The target was the DRBM domain of Ribonuclease 3 2 from Nostoc sp.

Target sequence: NYKAALQEWTQAQFKVLPEYRVVEINQANRTQERFAAEVWLHGNKLGEGKGRSIKAAEQAAAKVAFLAITP

Starting minibinder: SKHQIVVAKNPGGAEIRKLVEEKVKDAKSASEIFKVLKAIADELKDIVLKEAKEVKGVTINKVDNPEAQVVFMTIEYIDKDGKTGFQNIIVPLN

Folding the sequences together gives this model.
């Protein structure tokens, strides 16, 4: 669970929490990826992703962010 | 005091770490780290550009309060495959 991993890491290291911003990008009922999410940390955009649900989009964004901050 | 810099391996992580470590080694506040990162931003972008197609933007922010002092720098880039990536440079005071 990348959302949990990212939150745990940022909370432990910096005492700040990720913020998610989600928009609906496809209103058609046949669209595979209906939502786009961005994950932000204290004003910095760390990742983005898409999904069929808000949760899936957020997890995709969190995955990008978490992999970008690990060595 | 030595800062535990967080930076992703790619693009350019080792080179970025060396540069940032040297430039922030004597900093004693988040404000000082912020000024240093702002001053070397072009050099950091150039390191990313050795592997990336382009840099879309650079954001630098700080948390400067009793609970946390840390500077966050994010370089948003387009990789050689045309995909968006994020190189992060995170410099806590402690």
């Amino acid at each position: 669970n990348y959302k949990a991993a990212l939150q745990e890491w940022t909370q432990a290291q910096f005492k700040v929490l990720p913020e998610y911003r989600v928009v609906e990008i496809n209103q058609a009922n046949r669209t595979q990826e209906r939502f786009a999410a961005e994950v932000w940390l204290h004003g910095n955009k760390l990742g983005e992703g898409k999904g069929r649900s808000i949760k899936a989009a957020e997890q995709a964004a969190a995955k990008v962010a978490f992999l970008a901050i690990t060595p | 005091s030595k800062h535990q810099i967080v930076v992703a391996k790619n693009p350019g992580g080792a080179e970025i770490r060396k540069l940032v470590e040297e430039k922030v080694k004597d900093a004693k506040s988040a404000s000082e780290i912020f000024k240093v990162l702002k001053a070397i931003a072009d050099e950091l972008k150039d390191i990313v550009l050795k592997e990336a197609k382009e840099v879309k933007g650079v954001t630098i922010n700080k948390v400067d309060n009793p609970e946390a002092q840390v500077v966050f720098m994010t370089i948003e880039y387009i990789d050689k495959d045309g995909k968006t990536g994020f190189q992060n440079i995170i410099v806590p005071l402690n």

All structures and outcomes here came from computation rather than experimental measurement.

## Trial 1: positions 60 and 74

I60V+T74N was disfavored by the calculation, so the starting design remained the reference. Binder Thr74, on strand 3, had hydrogen-bonded to target Asn44 and rested against it, while Ile60 on strand 2 only grazed it. The variant could not be placed reliably, leaving the responsible change unknown.

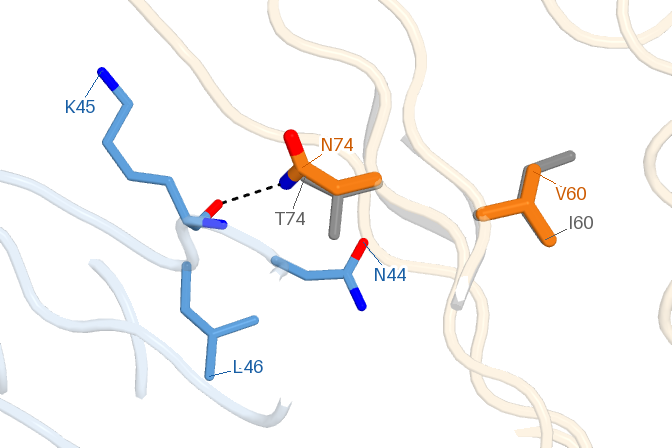
I60V+T74N near target Asn44, Lys45 and Leu46, with old side chains gray, new ones orange and target residues blue. These views use one predicted model apiece and draw its polar contacts as dashes; the description keeps to bonds found in a majority of the models.

## Trial 2: positions 9 and 59

K9L+T59I was computed to be about neutral and was not kept. On binder strand 2, isoleucine preserved threonine's packing and backbone hydrogen bond with target Asn44, suggesting that the hydroxyl was dispensable. Binder loop position 9 lost only a marginal contact with target Thr70.

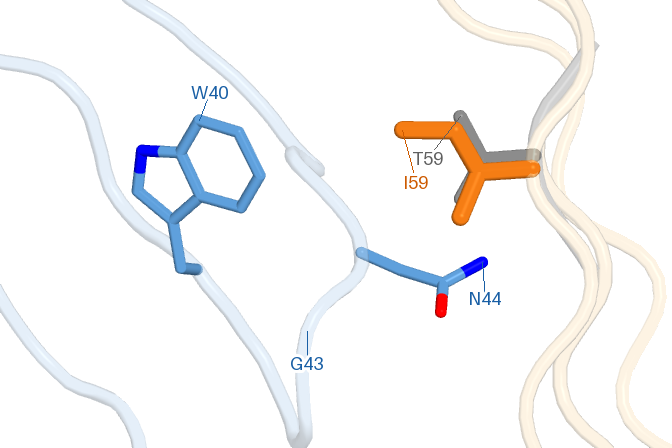
T59I beside target Trp40, Gly43 and Asn44.

## Trial 3: positions 63 and 65

V63K+N65S was favored by the calculation and became the reference. On binder strand 2, Val63 had leaned on target His42. Lysine kept that contact, reached target Val16 and hydrogen-bonded to the Lys15 backbone, while binder Phe72 also met His42. Position 65 made no lasting contact either way, making lysine the likelier contributor, though this trial did not separate them.

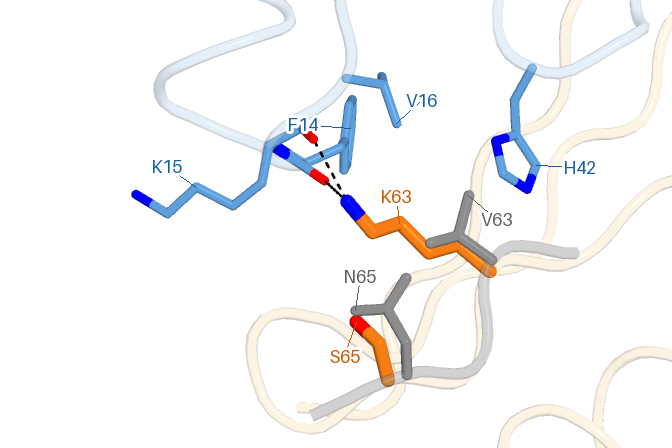
V63K+N65S with target Phe14, Lys15, Val16 and His42.

## Trial 4: position 63

K63I weakened the modelled interaction and was dropped. Isoleucine still lay against target Val16 and His42 but could not hydrogen-bond to the Lys15 backbone, suggesting that lysine's amino group mattered. Elsewhere, binder Phe72 lost target His42 and binder Ile90 gained target Trp9.

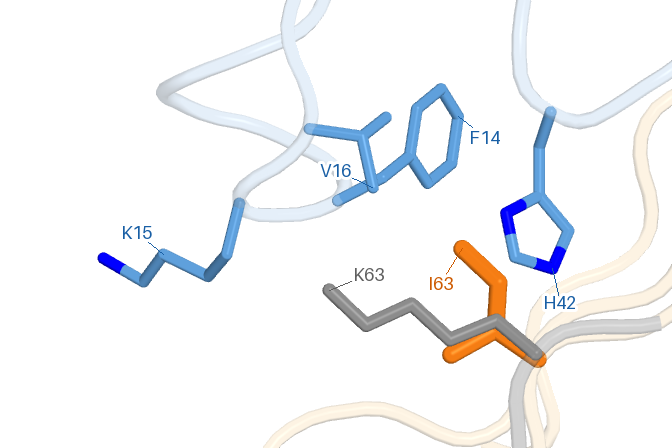
K63I with target Phe14, Lys15, Val16 and His42.

## Trial 5: positions 62 and 72

K62N+F72A was computed to be strongly unfavorable and was discarded. Binder Phe72, on strand 3, had nestled among target Phe14, Val16, Leu41 and His42, and binder Lys62 had made a backbone hydrogen bond to His42. No dependable complex emerged. Removing the ring from this largely hydrophobic patch was a plausible cause, but was not tested alone.

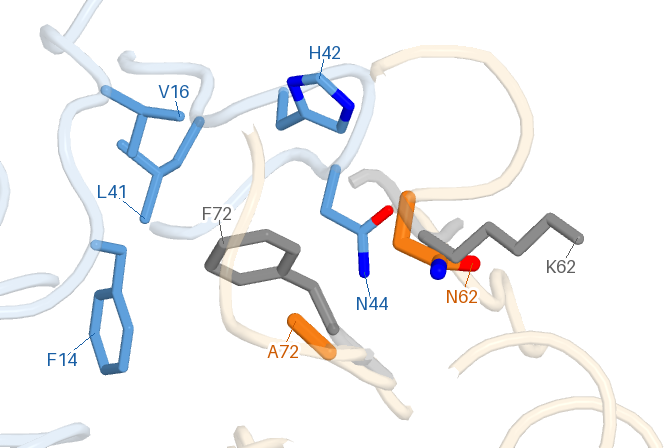
K62N+F72A laid onto the reference pose, with target Phe14, Val16, Leu41, His42 and Asn44.

## Trial 6: positions 67 and 84

E67Q+T84V left the modelled interaction essentially unchanged, and the reference stood. Binder Thr84, on strand 4, had hydrogen-bonded to target Glu48, which valine merely brushed. Binder loop position 67 likewise loosened its contact with target Lys15. Neither contact appeared essential.

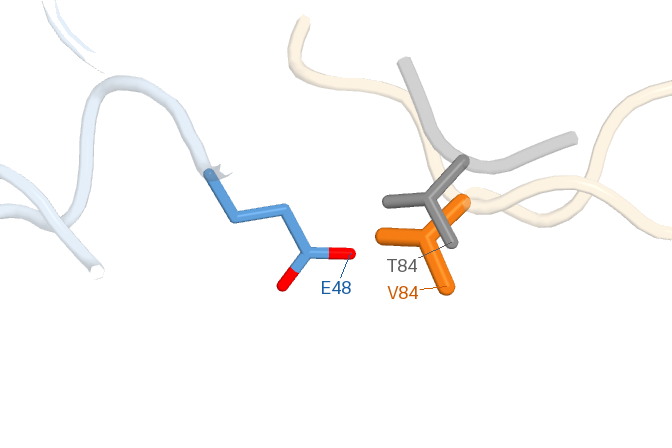
T84V next to target Glu48.

## Trial 7: position 86

F86Y was disfavored by the calculation and set aside. Binder Phe86, on strand 4, had covered the target strand from Lys45 to Glu48 and reached Val64. Tyrosine added a hydrogen bond to Glu48 but lost Val64, and binder Thr84 stopped resting against Glu48. The new bond may not have repaid the lost packing and the cost of desolvating a hydroxyl.

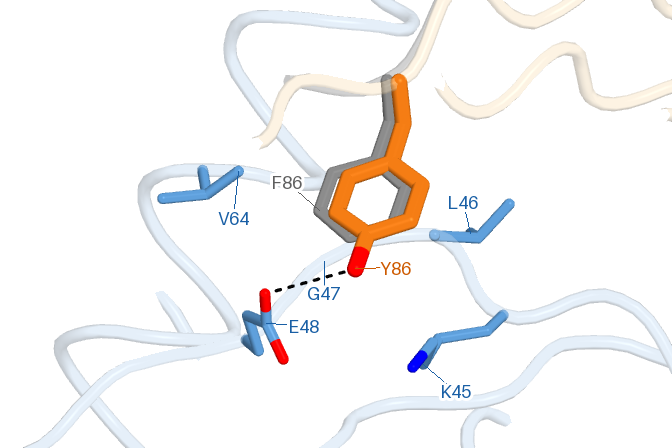
F86Y against target Lys45 through Glu48 and Val64.

## Trial 8: positions 73 and 76

With M73W+E76R, the modelled interaction got much weaker, and neither change was kept. On binder strand 3, Met73 had skimmed target Asn44, while Glu76 formed a salt bridge with target Lys45 despite lying near Glu48. Charge reversal or tryptophan's bulk could have been responsible, but the variant had no trustworthy placement to inspect.

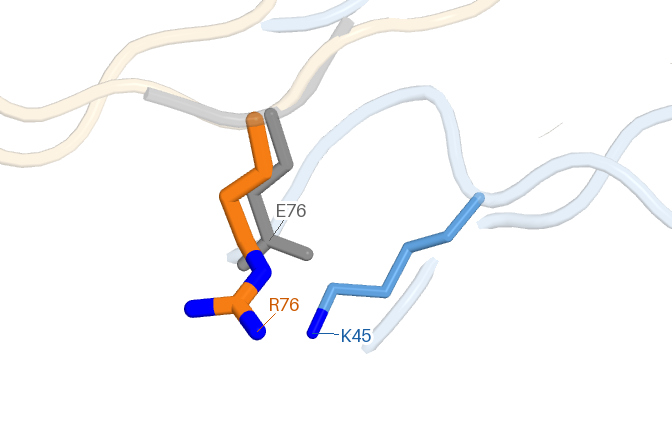
E76R beside target Lys45.

## Trial 9: position 63

K63Q was computed to be unfavorable, so lysine stayed. Glutamine can donate hydrogen bonds, but it is shorter and uncharged, perhaps making it a poorer partner for the target's Lys15 backbone. Its own contacts could not be modelled with confidence.

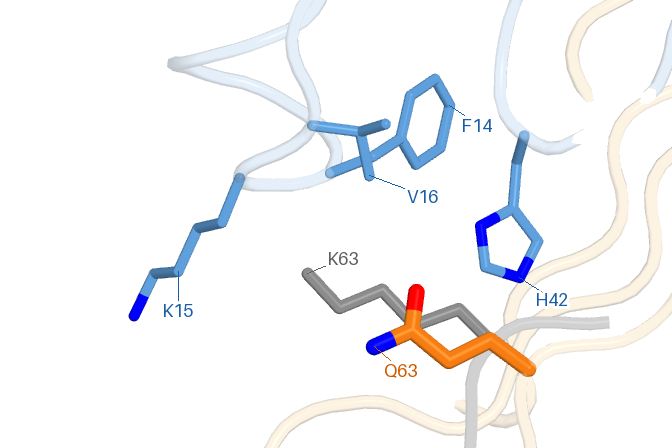
K63Q with target Phe14, Lys15, Val16 and His42.

## Trial 10: position 63

The calculation disfavored K63E, which was not adopted. No reliable arrangement was found, but a carboxylate cannot donate the hydrogen bond that binder Lys63 gave the target's Lys15 backbone, which offered a likely explanation.

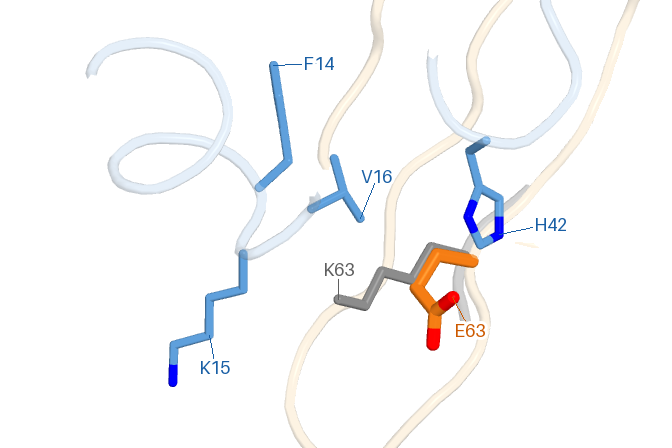
K63E with target Phe14, Lys15, Val16 and His42.

## Trial 11: positions 4 and 92

Q4I+P92N made the modelled interaction much stronger and became the reference. Neither original residue had consistently touched the target. Binder Asn92, on strand 4, now met target Phe14, while Ile4 on strand 1 stayed out of contact.

Binder Val7 also gained target Ile69 and Pro71, and binder Lys9 hydrogen-bonded to the target's Leu67 backbone. Binder Val6 and Ala8 left target Trp9 and Ala68, and binder Glu76 no longer sat near the like-charged target Glu48. Removing a strand proline or adding a strand-favoring isoleucine may have adjusted the sheet, but neither could be credited alone.

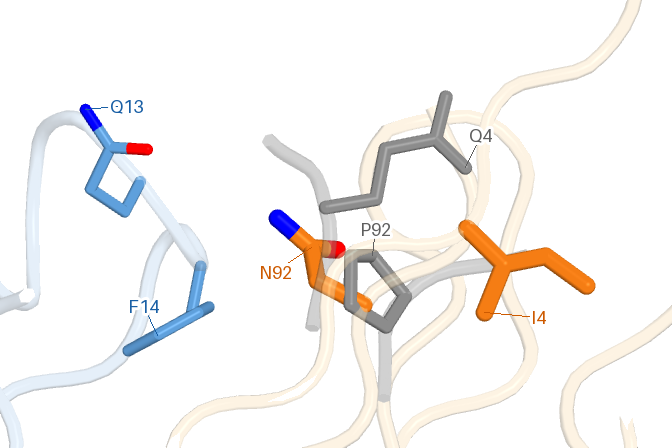
Q4I+P92N with target Gln13 and Phe14.

## Trial 12: position 63

K63E, made on the new reference, was strongly disfavored by the calculation and dropped. Binder Lys63 had by now been bonding to the backbones of target Phe14 and Lys15 while lying against Val16 and His42. Glutamate made only a hydrogen bond to His42, consistent with a preference for a long, positive donor facing those carbonyls.

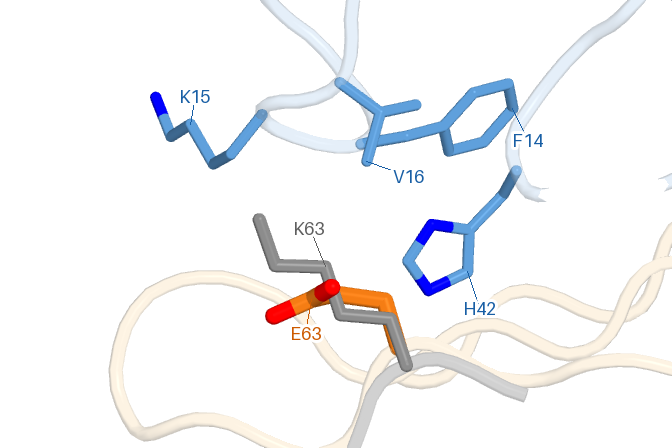
K63E near target Phe14, Lys15, Val16 and His42.

## Trial 13: position 62

K62P was computed to be highly unfavorable and was rejected. On binder strand 2, Lys62's backbone hydrogen bond to target His42 vanished, plausibly because proline lacks an amide hydrogen and distorts strands. Binder Val7 also lost its packing, and binder Lys9 its bond to target Leu67. New contacts from binder Val6, Ala8 and Asn61 evidently did not compensate.

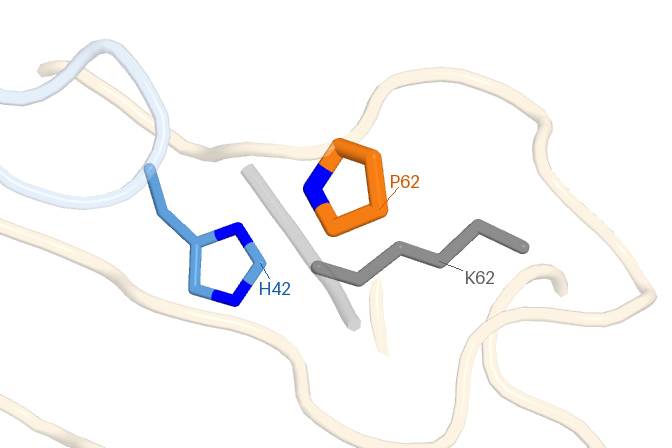
K62P beside target His42.

## Trial 14: positions 72 and 90

F72K+I90L greatly weakened the modelled interaction and was not retained. Binder Phe72 had contacted target Phe14, Leu41 and His42, and binder Ile90, on strand 4, had bridged target Phe14 and Ile69. Burying a charge there was probably costly, but the variant's placement was uncertain and leucine's different shape may have contributed.

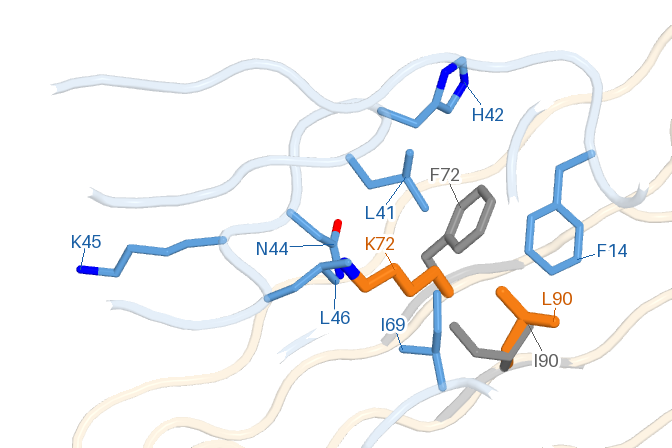
F72K+I90L laid onto the reference pose, with target residues including Phe14, Leu41, His42 and Ile69.

## Trial 15: position 9

The calculation strongly disfavored K9Q, leaving the reference in place. Binder Lys9 had hydrogen-bonded to the backbones of target Leu67 and Thr70 and lain against Ala68 and Pro71. Glutamine held no persistent contact, binder Val7 lost its packing, and binder Lys63 lost its bond to target Phe14. Lysine had seemed replaceable in trial 2, probably because it had not yet formed these bonds.

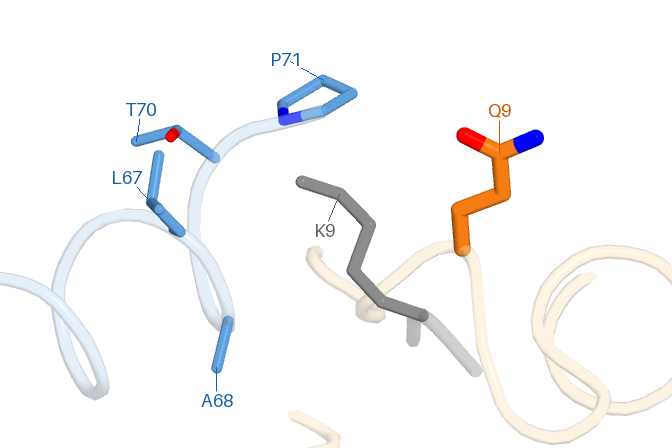
K9Q with target Leu67, Ala68, Thr70 and Pro71.

## Trial 16: position 11

P11L was computed to be favorable and became the reference. Neither residue at this binder loop position consistently reached the target. Binder Asn61 gained a hydrogen bond to the target's His42 backbone, while binder Asn88 lost target Ile69. Direct contacts did not explain the gain, which may have reflected altered loop geometry.

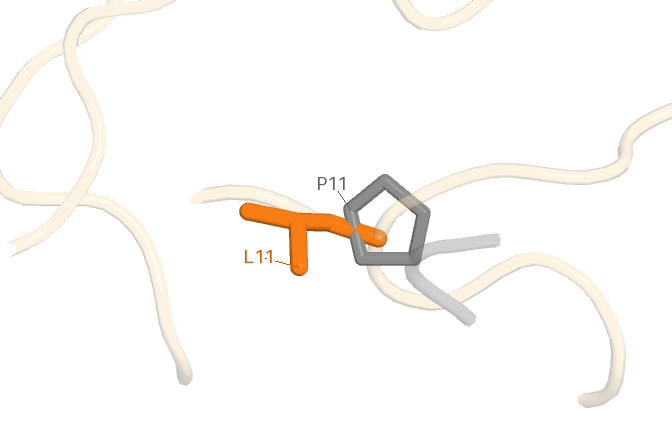
P11L, with no target residue close enough to be drawn.

## Trial 17: positions 61 and 88

The modelled interaction got weaker with N61Q+N88V, which was discarded. Binder Asn61 had hydrogen-bonded to target His42 and Asn44, and binder Asn88 to the target's Leu46 backbone. Their replacements offered only packing, glutamine against Asn44 and valine against Leu46 and Ile69. Contacts also shifted from binder Val7 and Lys9 toward Val6 and Ala8. Lost hydrogen bonds at either site could have explained the result.

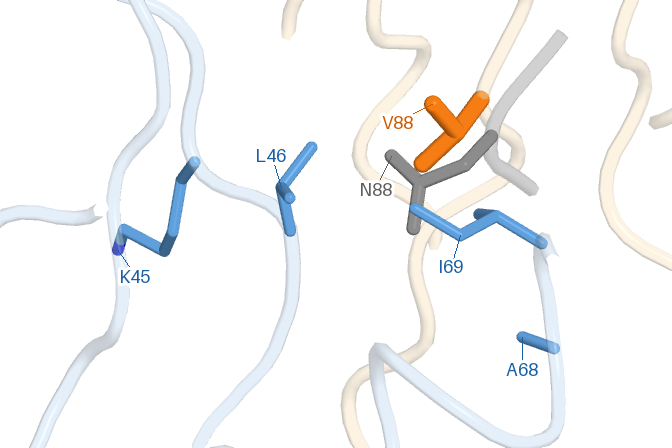
N88V with target Lys45, Leu46, Ala68 and Ile69.

## Trial 18: positions 86 and 92

F86Y+N92K was disfavored by the calculation and not carried forward. Both binder positions kept their packing and added hydrogen bonds, Tyr86 to target Glu48 and Lys92 to target Gln13. Binder Asn61 switched from the target's His42 backbone to that of Gly43. These contacts did not readily explain the decline, though F86Y alone had also been unfavorable.

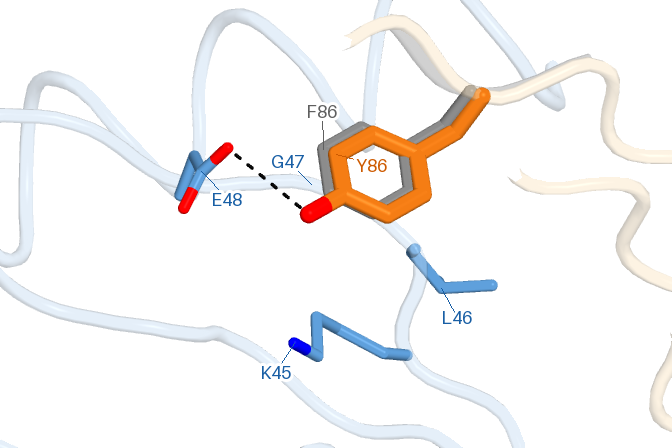
F86Y against target Lys45 through Glu48.

## Trial 19: positions 9 and 86

K9H+F86N was computed to be very unfavorable and was dropped. Binder His9 retained target Ala68 and the bond to Thr70, but lost Leu67 and Pro71. Binder Asn86 only grazed target Lys45, where phenylalanine had spanned Lys45 to Glu48. Both losses plausibly mattered, in unknown proportions.

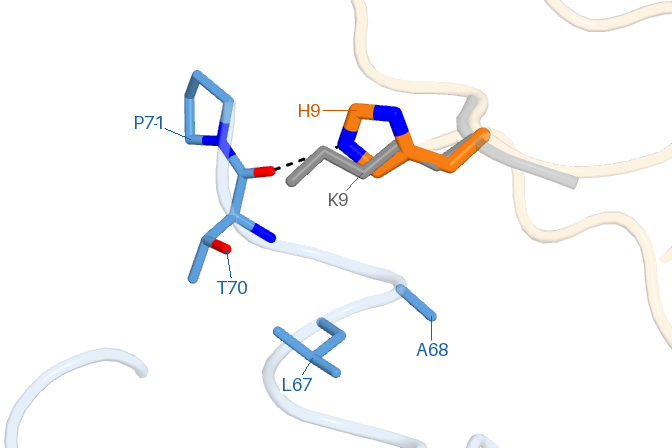
K9H with target Leu67, Ala68, Thr70 and Pro71.

## What the predictions favored

The best design came from trial 16 and carried Q4I+P11L+V63K+N65S+P92N. Its modelled interaction was much stronger than the starting design's, and its interface was predicted with confidence.

Final sequence: SKHIIVVAKNLGGAEIRKLVEEKVKDAKSASEIFKVLKAIADELKDIVLKEAKEVKGVTINKKDSPEAQVVFMTIEYIDKDGKTGFQNIIVNLN

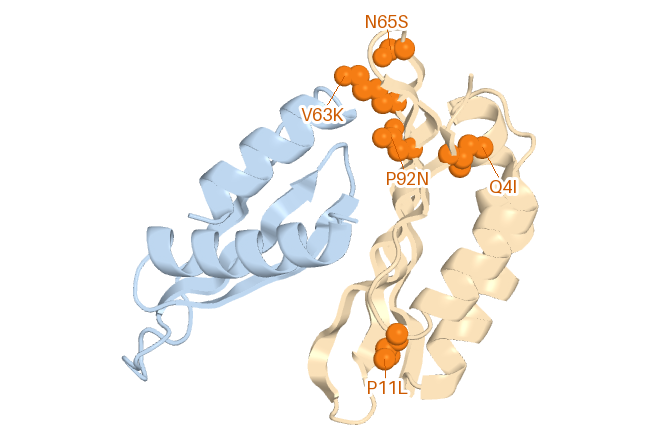
The whole final complex, with the target pale blue, the binder pale orange and side chains that differ from the start as orange spheres.

The predictions favored a binder sheet that hydrogen-bonded to target His42, Asn44 and Leu46, using backbone bonds at positions 59, 62 and 72 and the short polar residues Asn61, Thr74 and Asn88. Phenylalanine suited binder position 72, against target Phe14, Leu41 and His42, and position 86, across target Lys45 to Glu48. Binder Val7, Val70 and Ile90 added hydrophobic cover around target Phe14 and Ile69. Lysine was preferred at binder position 63 and, once engaged, at position 9, both donating to the target's backbone. Ile4 with Asn92, and Leu11, were also favored, possibly through binder shape.

The calculations argued against proline at binder position 62, tyrosine at 86 and replacing either engaged lysine. Paired changes also cautioned, less conclusively, against losing either aromatic ring, reversing Glu76's charge opposite target Lys45, or disturbing the short polar residues. Extra hydrogen bonds alone did not ensure stronger predicted binding.